# Mutations at the interface of a minibinder and a RES domain protein

The target was a RES domain-containing protein from Burkholderiaceae, possibly a single domain of it: MNAGSRPSCKQSHPFLPLPLMKTRHSYHDAELVGCAYSRTDSTLLLSFECADGAVPKLLFSGVSAVRINDFCQQNVVSRLLISTSHAFASDEIRTYVNWANSQHDYRAAMTDEKAQTIDAAIAAKKSILFVLEPSVGAEVVAVCHGVQEID

The starting design was a minibinder of 64 residues: GIPEMIVELHRLKGIFDEAEAVWDASADNKGSSPERRGATFERFKVTRRAHQQQDYQLRKALAQ

Predicted structure:
Amino acid sequence: MNAGSRPSCKQSHPFLPLPLMKTRHSYHDAELVGCAYSRTDSTLLLSFECADGAVPKLLFSGVSAVRINDFCQQNVVSRLLISTSHAFASDEIRTYVNWANSQHDYRAAMTDEKAQTIDAAIAAKKSILFVLEPSVGAEVVAVCHGVQEID
Amino acid sequence: GIPEMIVELHRLKGIFDEAEAVWDASADNKGSSPERRGATFERFKVTRRAHQQQDYQLRKALAQ
């Protein structure tokens, strides 16, 4: 019996033997149809519509950084990158986190010391870097403690 | 049409690959300023998005 019969990450990435979050095979071509951020609860909820008719949601907890750019009437996902199943390069992590903490008129620049701290937290899986790469519409970057898929 | 979309896909792939190489080089350069690294990363994201969008449109057209 397949106890984890829900879709799992079928990435060919060689150093992801244990998924921390179960997701569909990929959210490729899924549409992002909603997002809700709660500062009080430090949560982010992303709502999707997949080509097969499924309407999964991703619930992020312990959110310490989030930026959503270019949310439109149609937002098509190219891929989701999650640091528990995708190996981000160190400079890539720093650049994404800086971008997530930046605004139109302010660009964040973290120190080397903070960058090392974040790298260590992600390597230890105490923090999660999440990136939604769009084909159309919204780009999302989030740093959080946990991500849970809700059907 | 489809042939023109394929040509555009290859063109955008080339632009994206070049931007990725520039981003990689700026990330490895100890003398790169934070402003330069930010700019090369933004261009990498923009060109990646353009290529991914063309790929999506071509796949839609092929499914028609």
């Amino acid at each position: 019996m397949n106890a984890g019969s829900r879709p799992s990450c079928k990435q060919s990435h060689p150093f992801l033997p244990l998924p921390l979050m179960k997701t569909r095979h990929s959210y490729h071509d899924a549409e992002l149809v909603g997002c809700a951020y709660s500062r009080t609860d430090s949560t982010l909820l992303l709502s999707f519509e997949c080509a097969d008719g499924a309407v999964p949601k991703l619930l992020f907890s312990g959110v310490s950084a989030v930026r959503i750019n270019d949310f439109c009437q149609q937002n098509v996902v190219s891929r989701l990158l999650i640091s528990t199943s995708h190996a981000f390069a160190s400079d890539e992590i720093r650049t994404y986190v800086n971008w997530a903490n930046s605004q139109h008129d302010y660009r964040a620049a973290m120190t080397d010391e903070k960058a090392q701290t974040i790298d260590a937290a992600i390597a230890a899986k105490k923090s999660i870097l999440f990136v939604l790469e769009p084909s159309v519409g919204a780009e999302v970057v989030a740093v959080c403690h946990g991500v849970q898929e809700i059907d | 049409g489809i042939p023109e979309m394929i040509v555009e896909l290859h063109r955008l792939k080339g632009i994206f690959d070049e931007a990725e190489a520039v981003w990689d080089a700026s990330a490895d350069n100890k003398g790169s300023s934070p402003e330069r690294r930010g700019a090369t990363f933004e261009r990498f994201k923009v060109t990646r998005r353009a290529h991914q969008q063309q790929d999506y449109q071509l796949r839609k057209a092929l499914a028609q």

The site had a helical side and a strand side. On the helical side, the target's Asp91, Thr95, Tyr96 and Trp99 met Trp23 and Ala27 from the binder's first helix and Phe41 and Glu42 from its second. The second helix then ran across the strands, where Lys45, Arg48, Arg49 and Arg59 formed salt bridges with the target's Glu139, Glu133, Asp70 and Asp29, respectively. Along the way, the binder's Gln52, Gln53 and Tyr56 lay over a patch formed by the target's Val76, Ser78, Ser135 and Val136.

Every structure and every effect on binding described here was predicted by computation, and none was measured.

## The middle of the second helix

The F41Y+K45A mutant gave a large predicted loss against the starting design, which remained the running best. The binder's Phe41 had rested against the target's Thr95 and Tyr96, and Lys45 had paired with the target's Glu139. The mutant could not be placed reliably on the target, so there were no new contacts to inspect. Adding a hydroxyl to a packed ring or deleting a salt bridge could each have been costly, and this pair did not separate them.

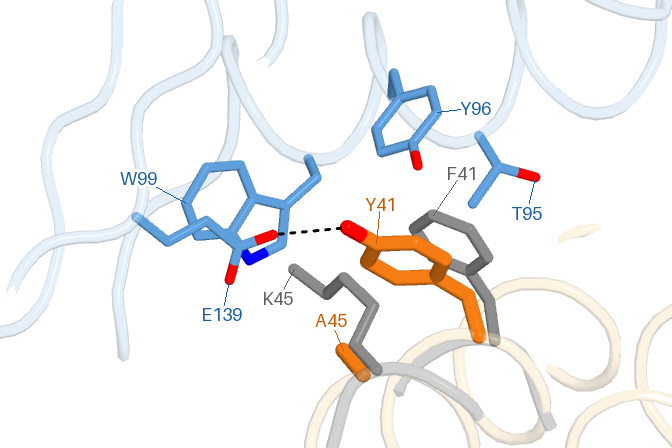
F41Y+K45A, with the old side chains in gray, the new ones in orange and the target's Thr95, Tyr96, Trp99 and Glu139 in blue. The close-ups each come from a single predicted structure, whose polar contacts are dashed; a bond that most other predictions lack is treated as absent in the text.

E42L+R49I also brought a large predicted loss. The binder's Glu42 had been hydrogen-bonded to the target's Trp99, while Arg49 had reached both the carboxylate of the target's Asp70 and the backbone of its Gly137. Leucine and isoleucine side chains can make none of these bonds, which may explain why no convincing complex emerged, although the share of each mutation was unknown.

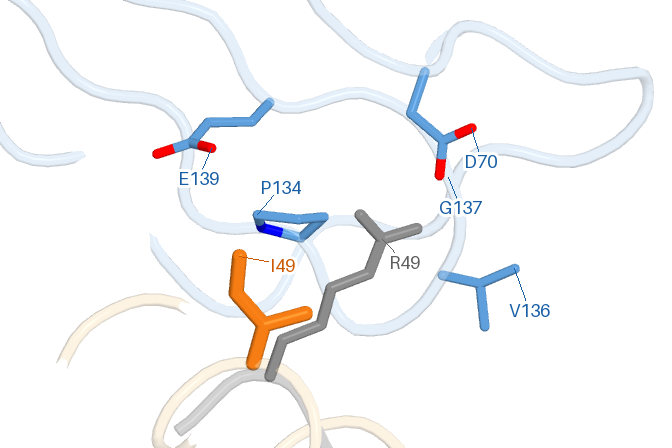
R49I beside the target's Asp70, Pro134, Val136, Gly137 and Glu139.

R49K produced a large predicted gain and became the running best. Lys49 kept the salt bridge to the target's Asp70 and the hydrogen bond to the backbone of its Gly137, and it also settled against the target's Pro134, Val136 and Gly137. Lysine has the same charge as arginine with a smaller tip, so it probably fitted this spot more closely. The gain came even though hydrogen bonds were lost from the binder's Gln52 to the target's Glu133 and from the binder's Arg59 to the target's His28.

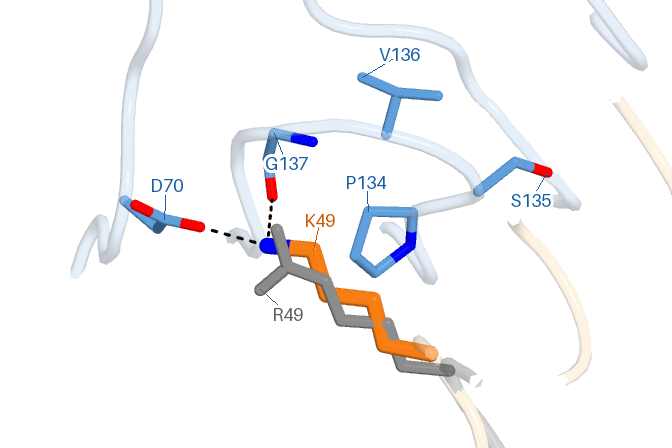
R49K with the target's Asp70 and its stretch from Pro134 to Gly137.

With G38A+F41R, the prediction was a large loss. The binder's Gly38 had only grazed the target's Arg107, whereas Phe41 had lain on the target's Thr95 and Tyr96. The mutant had no dependable binding mode. Replacing a packed aromatic ring with a flexible, charged chain was a plausible cause, but the methyl group added at position 38 could also have contributed.

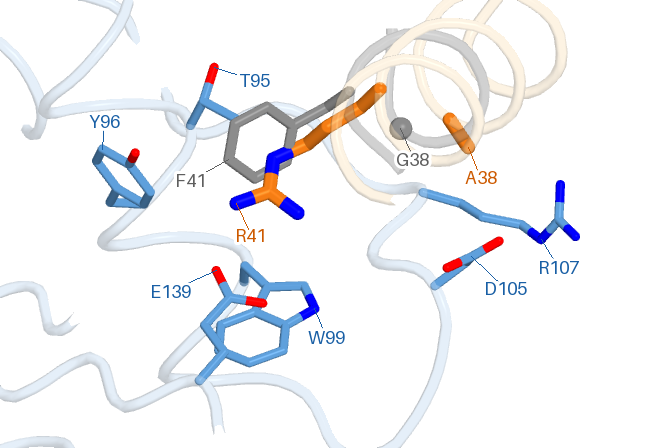
G38A+F41R among target residues including Thr95, Tyr96, Trp99 and Arg107.

## The first helix and the target's serines

D28R left predicted binding essentially unchanged and was not kept. The binder's Asp28 had made no lasting contact, and the arginine merely brushed the target's Asp91, while the binder's Trp23 picked up packing against the target's Glu92. A positive charge near an aspartate looks attractive, but no salt bridge formed in this mutant.

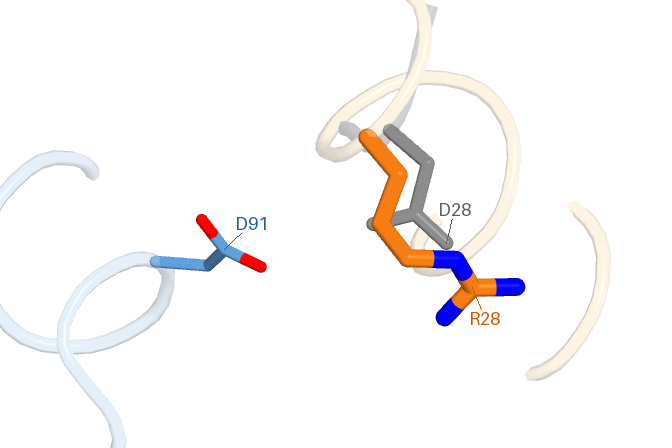
D28R and the target's Asp91.

D24H+Q52A gave a predicted gain, and both mutations joined R49K in the running best. Where the binder's Asp24 had lacked a steady partner, His24 hydrogen-bonded to the target's Asp91 and leaned on its Glu92. Ala52 gave up the glutamine's hydrogen bond to the target's Ser78 but stayed against its Ser135. Elsewhere, the binder's Trp23 came into contact with the target's Glu92, and Arg59 recovered its bond to the target's His28. Replacing an acid near an acidic surface was a reasonable source of the gain, but neither mutation was tried alone.

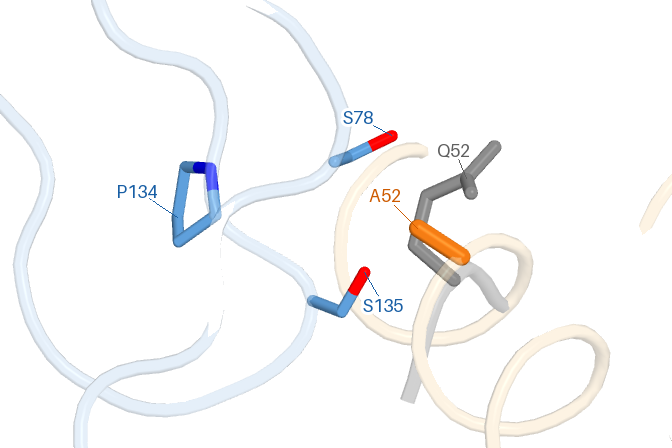
Q52A next to the target's Ser78, Pro134 and Ser135.

## Along the target's strands

A large predicted loss followed from R48Y+R59H. The binder's Arg48 had formed a salt bridge with the target's Glu133 and a hydrogen bond with its Tyr96. Tyr48 instead hydrogen-bonded to the target's Ser78, Arg79 and Glu133. His59 hardly reached the target's His28 and Asp29, which Arg59 had held by a hydrogen bond and a salt bridge. Both positions thus lost a charge pair, and the tyrosine's new bonds apparently did not make up the difference.

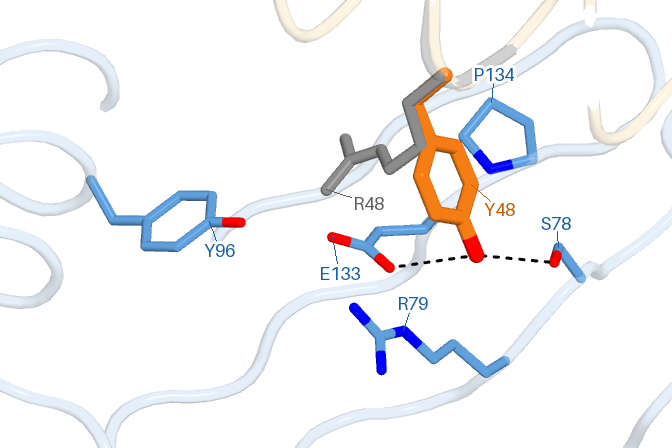
R48Y with the target's Ser78, Arg79, Tyr96 and Glu133.

Q53R made no appreciable difference to predicted binding, so the glutamine stayed. The binder's Gln53 had rested on the target's Val136, and the arginine only skimmed the target's Ser135, Val136 and Gly137. The added charge found no partner, and the original contact seemed to have been worth little.

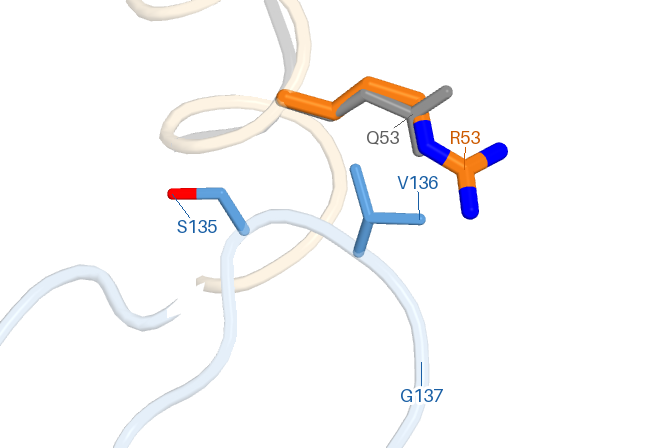
Q53R alongside the target's Ser135, Val136 and Gly137.

For D28P+R48P, the predicted loss was large. Pro28 removed a negative charge that in the running best sat close to the target's Asp91, but it made no steady contact itself. Pro48 lost the arginine's bonds to the target's Tyr96 and Glu133. The binder shifted, with Lys49 gaining a salt bridge to the target's Glu139 and His24 letting go of the target's Asp91 and Glu92. Proline lacks the amide hydrogen that helical hydrogen bonding needs, and both positions lay in helices, so backbone strain may have compounded the lost bonds.

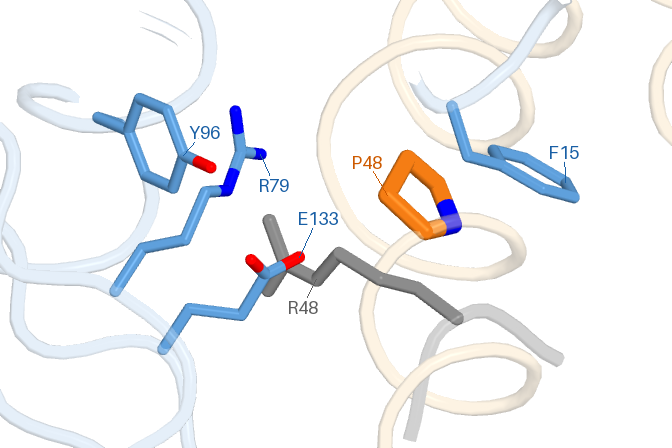
R48P with the target's Phe15, Arg79, Tyr96 and Glu133.

## The aromatic contacts

The F41L+Y56S mutant suffered a large predicted loss. In the running best, Phe41 sat against the target's Thr95, Tyr96 and Trp99, and Tyr56 covered the target's Asp29, Val76 and Val136. With both rings replaced by smaller side chains, the binder's position on the target became uncertain. Too much packing surface had probably been removed, though the cost could not be divided between the sites.

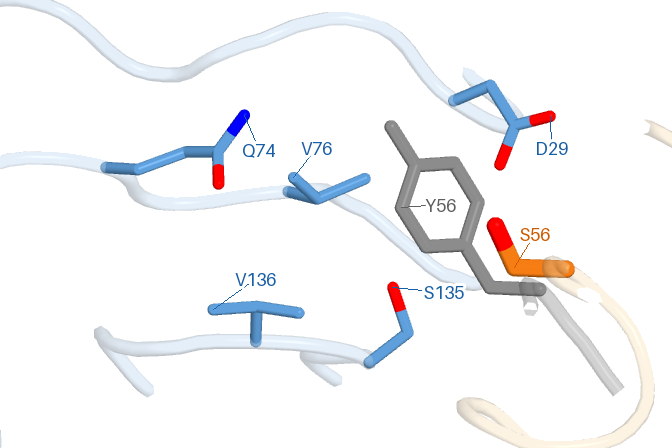
Y56S near the target's Asp29, Gln74, Val76, Ser135 and Val136.

Y56I, made alone, caused a large predicted loss as well. The isoleucine still met the target's Asp29 and Val76 but no longer reached its Val136. The binder's Gln53 gained packing and a backbone hydrogen bond at the target's Ser135, without rescuing the mutant. Hydrophobic character alone was evidently insufficient at position 56, where the long, flat tyrosine seemed better able to span the patch.

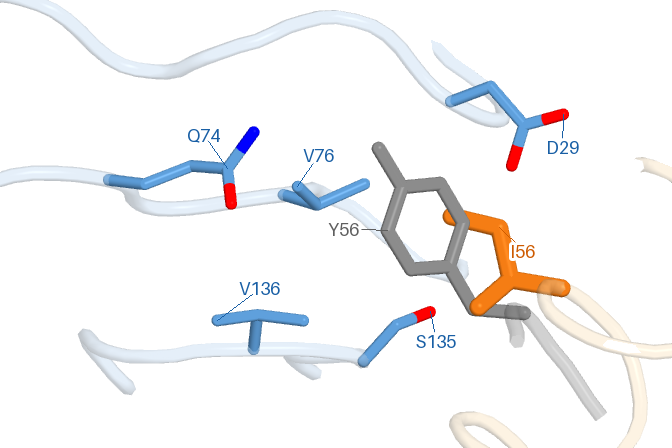
Y56I with target residues including Asp29, Val76 and Val136.

W23Y led to a predicted loss, though a more moderate one. The binder's Trp23 had lain across the target's Glu92 and Thr95. Tyr23 stayed on that threonine and hydrogen-bonded to it, but lost touch with the glutamate, as did the binder's neighbouring His24. The broader indole probably covered this part of the target's helix better than a single ring could, and the running best kept its tryptophan.

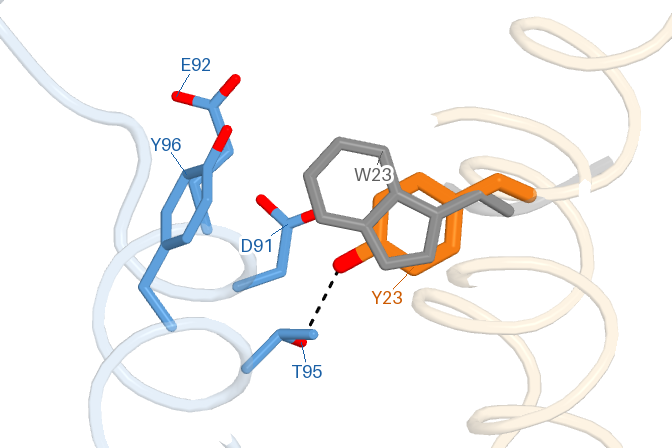
W23Y beside the target's Asp91, Glu92, Thr95 and Tyr96.

## The target's acidic side chains and their surroundings

D28R+R37V yielded a predicted gain and was carried forward as the running best. Asp28 had placed a like charge near the target's Asp91, whereas Arg28 now packed against that residue and formed a salt bridge with it. The binder's Arg37 had made only glancing contact with the target's Ala109. Val37 rested on the target's Tyr106, and the binder's Pro34 took up packing on that alanine. The binder's His24, meanwhile, lost its hydrogen bond to the target's Asp91 and its packing on the target's Glu92. Since D28R alone had been neutral before D24H+Q52A was in place, the gain could have come from the valine, from the arginine in its new setting, or from both.

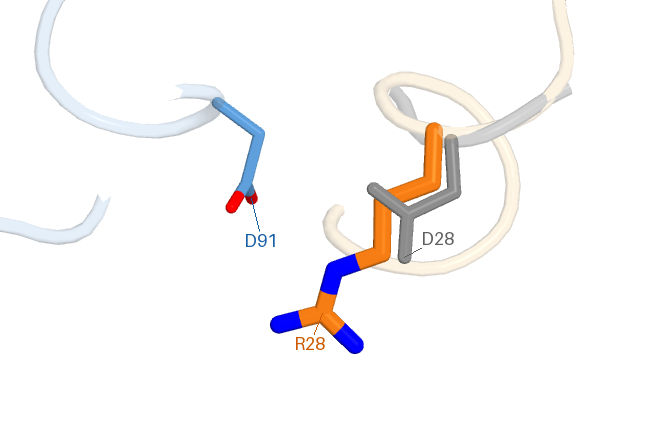
D28R, from the double mutant, shown with the target's Asp91.

K45H resulted in a large predicted loss. Lys45 had lain against the target's Glu139 in a salt bridge, and the histidine offered only a hydrogen bond. The binder's Arg48 also lost its salt bridge to the target's Glu133, while gaining a bond to the backbone of the target's Pro134. Histidine is shorter than lysine and mostly uncharged at neutral pH, so position 45 appeared to need a positive charge with some reach. That reading also fitted the earlier mutant containing K45A.

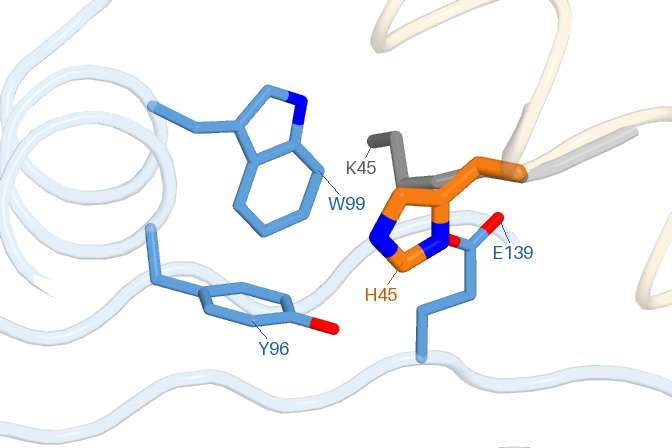
K45H with the target's Tyr96, Trp99 and Glu139.

R28E+F41Y came out as a predicted loss. Glu28 still touched the target's Asp91, but like charges now faced each other where there had been a salt bridge. Tyr41 kept the phenylalanine's contacts with the target's Thr95, Tyr96 and Trp99. The charge reversal was therefore the likelier cause, although a penalty for the hydroxyl could not be excluded. That tyrosine could sit here at all suggested that K45A had done much of the damage in F41Y+K45A.

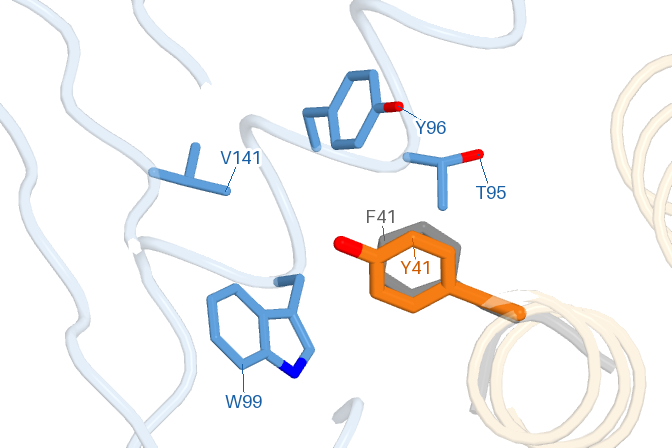
F41Y among the target's Thr95, Tyr96, Trp99 and Val141.

Q53I+R59A also registered a predicted loss and was set aside. The binder's Gln53 had by now been only in light contact with the target's Ser135 and Val136, and the isoleucine packed against that serine. Ala59 was too short to keep the arginine's hydrogen bond to the target's His28 or its salt bridge to the target's Asp29. Because position 53 had tolerated arginine, the missing Arg59 was the more plausible explanation, though it was not isolated.

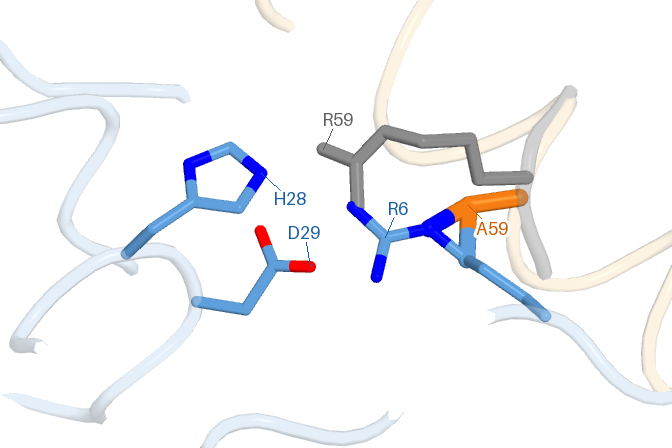
R59A near the target's Arg6, His28 and Asp29.

## The interface as a whole

The best design overall carried D24H+D28R+R37V+R49K+Q52A. It showed a large predicted gain over the starting design, and its interface was modelled with confidence.

Its sequence was: GIPEMIVELHRLKGIFDEAEAVWHASARNKGSSPERVGATFERFKVTRKAHAQQDYQLRKALAQ

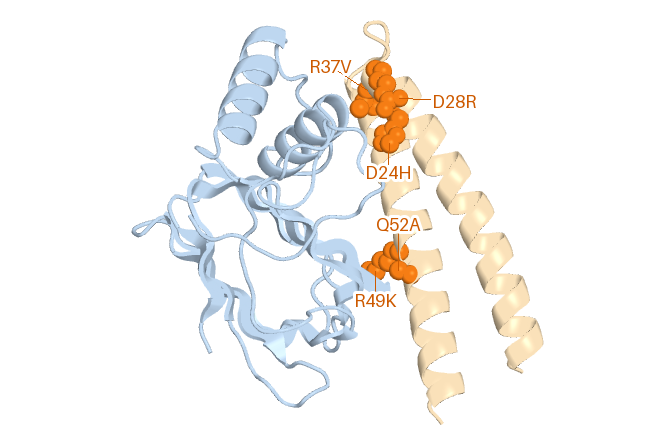
The final complex, with the target in pale blue, the binder in pale orange and the side chains that differ from the start as orange spheres.

Against this target, the predictions favored a binder that met the acidic side chains with well-placed positive charges. On the second helix, that meant Lys45 for the target's Glu139, Arg48 for its Glu133, Lys49 for its Asp70 and Arg59 for its Asp29. In the final model, the binder's Arg28 and the loop residue Lys30 also paired with the target's Asp91 and Asp112. The cleanest evidence came from binder position 45, where lysine did far better than histidine, and position 49, where it did far better than arginine. An unpaired charge at position 53 added nothing.

The predictions also favored broad aromatic side chains: Trp23 over the target's Glu92 and Thr95, Tyr56 across its Asp29, Val76 and Val136, and, on evidence from double mutants only, Phe41 against its Thr95, Tyr96 and Trp99. Around these, small nonpolar side chains sufficed at binder positions 37 and 52, while His24 and Glu42 supplied hydrogen bonds to the target's Glu92 and Trp99, though none of these positions was tested alone. The changes to avoid, by the same predictions, were shrinking the aromatic residues, removing charges from the salt bridges, setting an acid opposite the target's Asp91 and putting proline into the helices.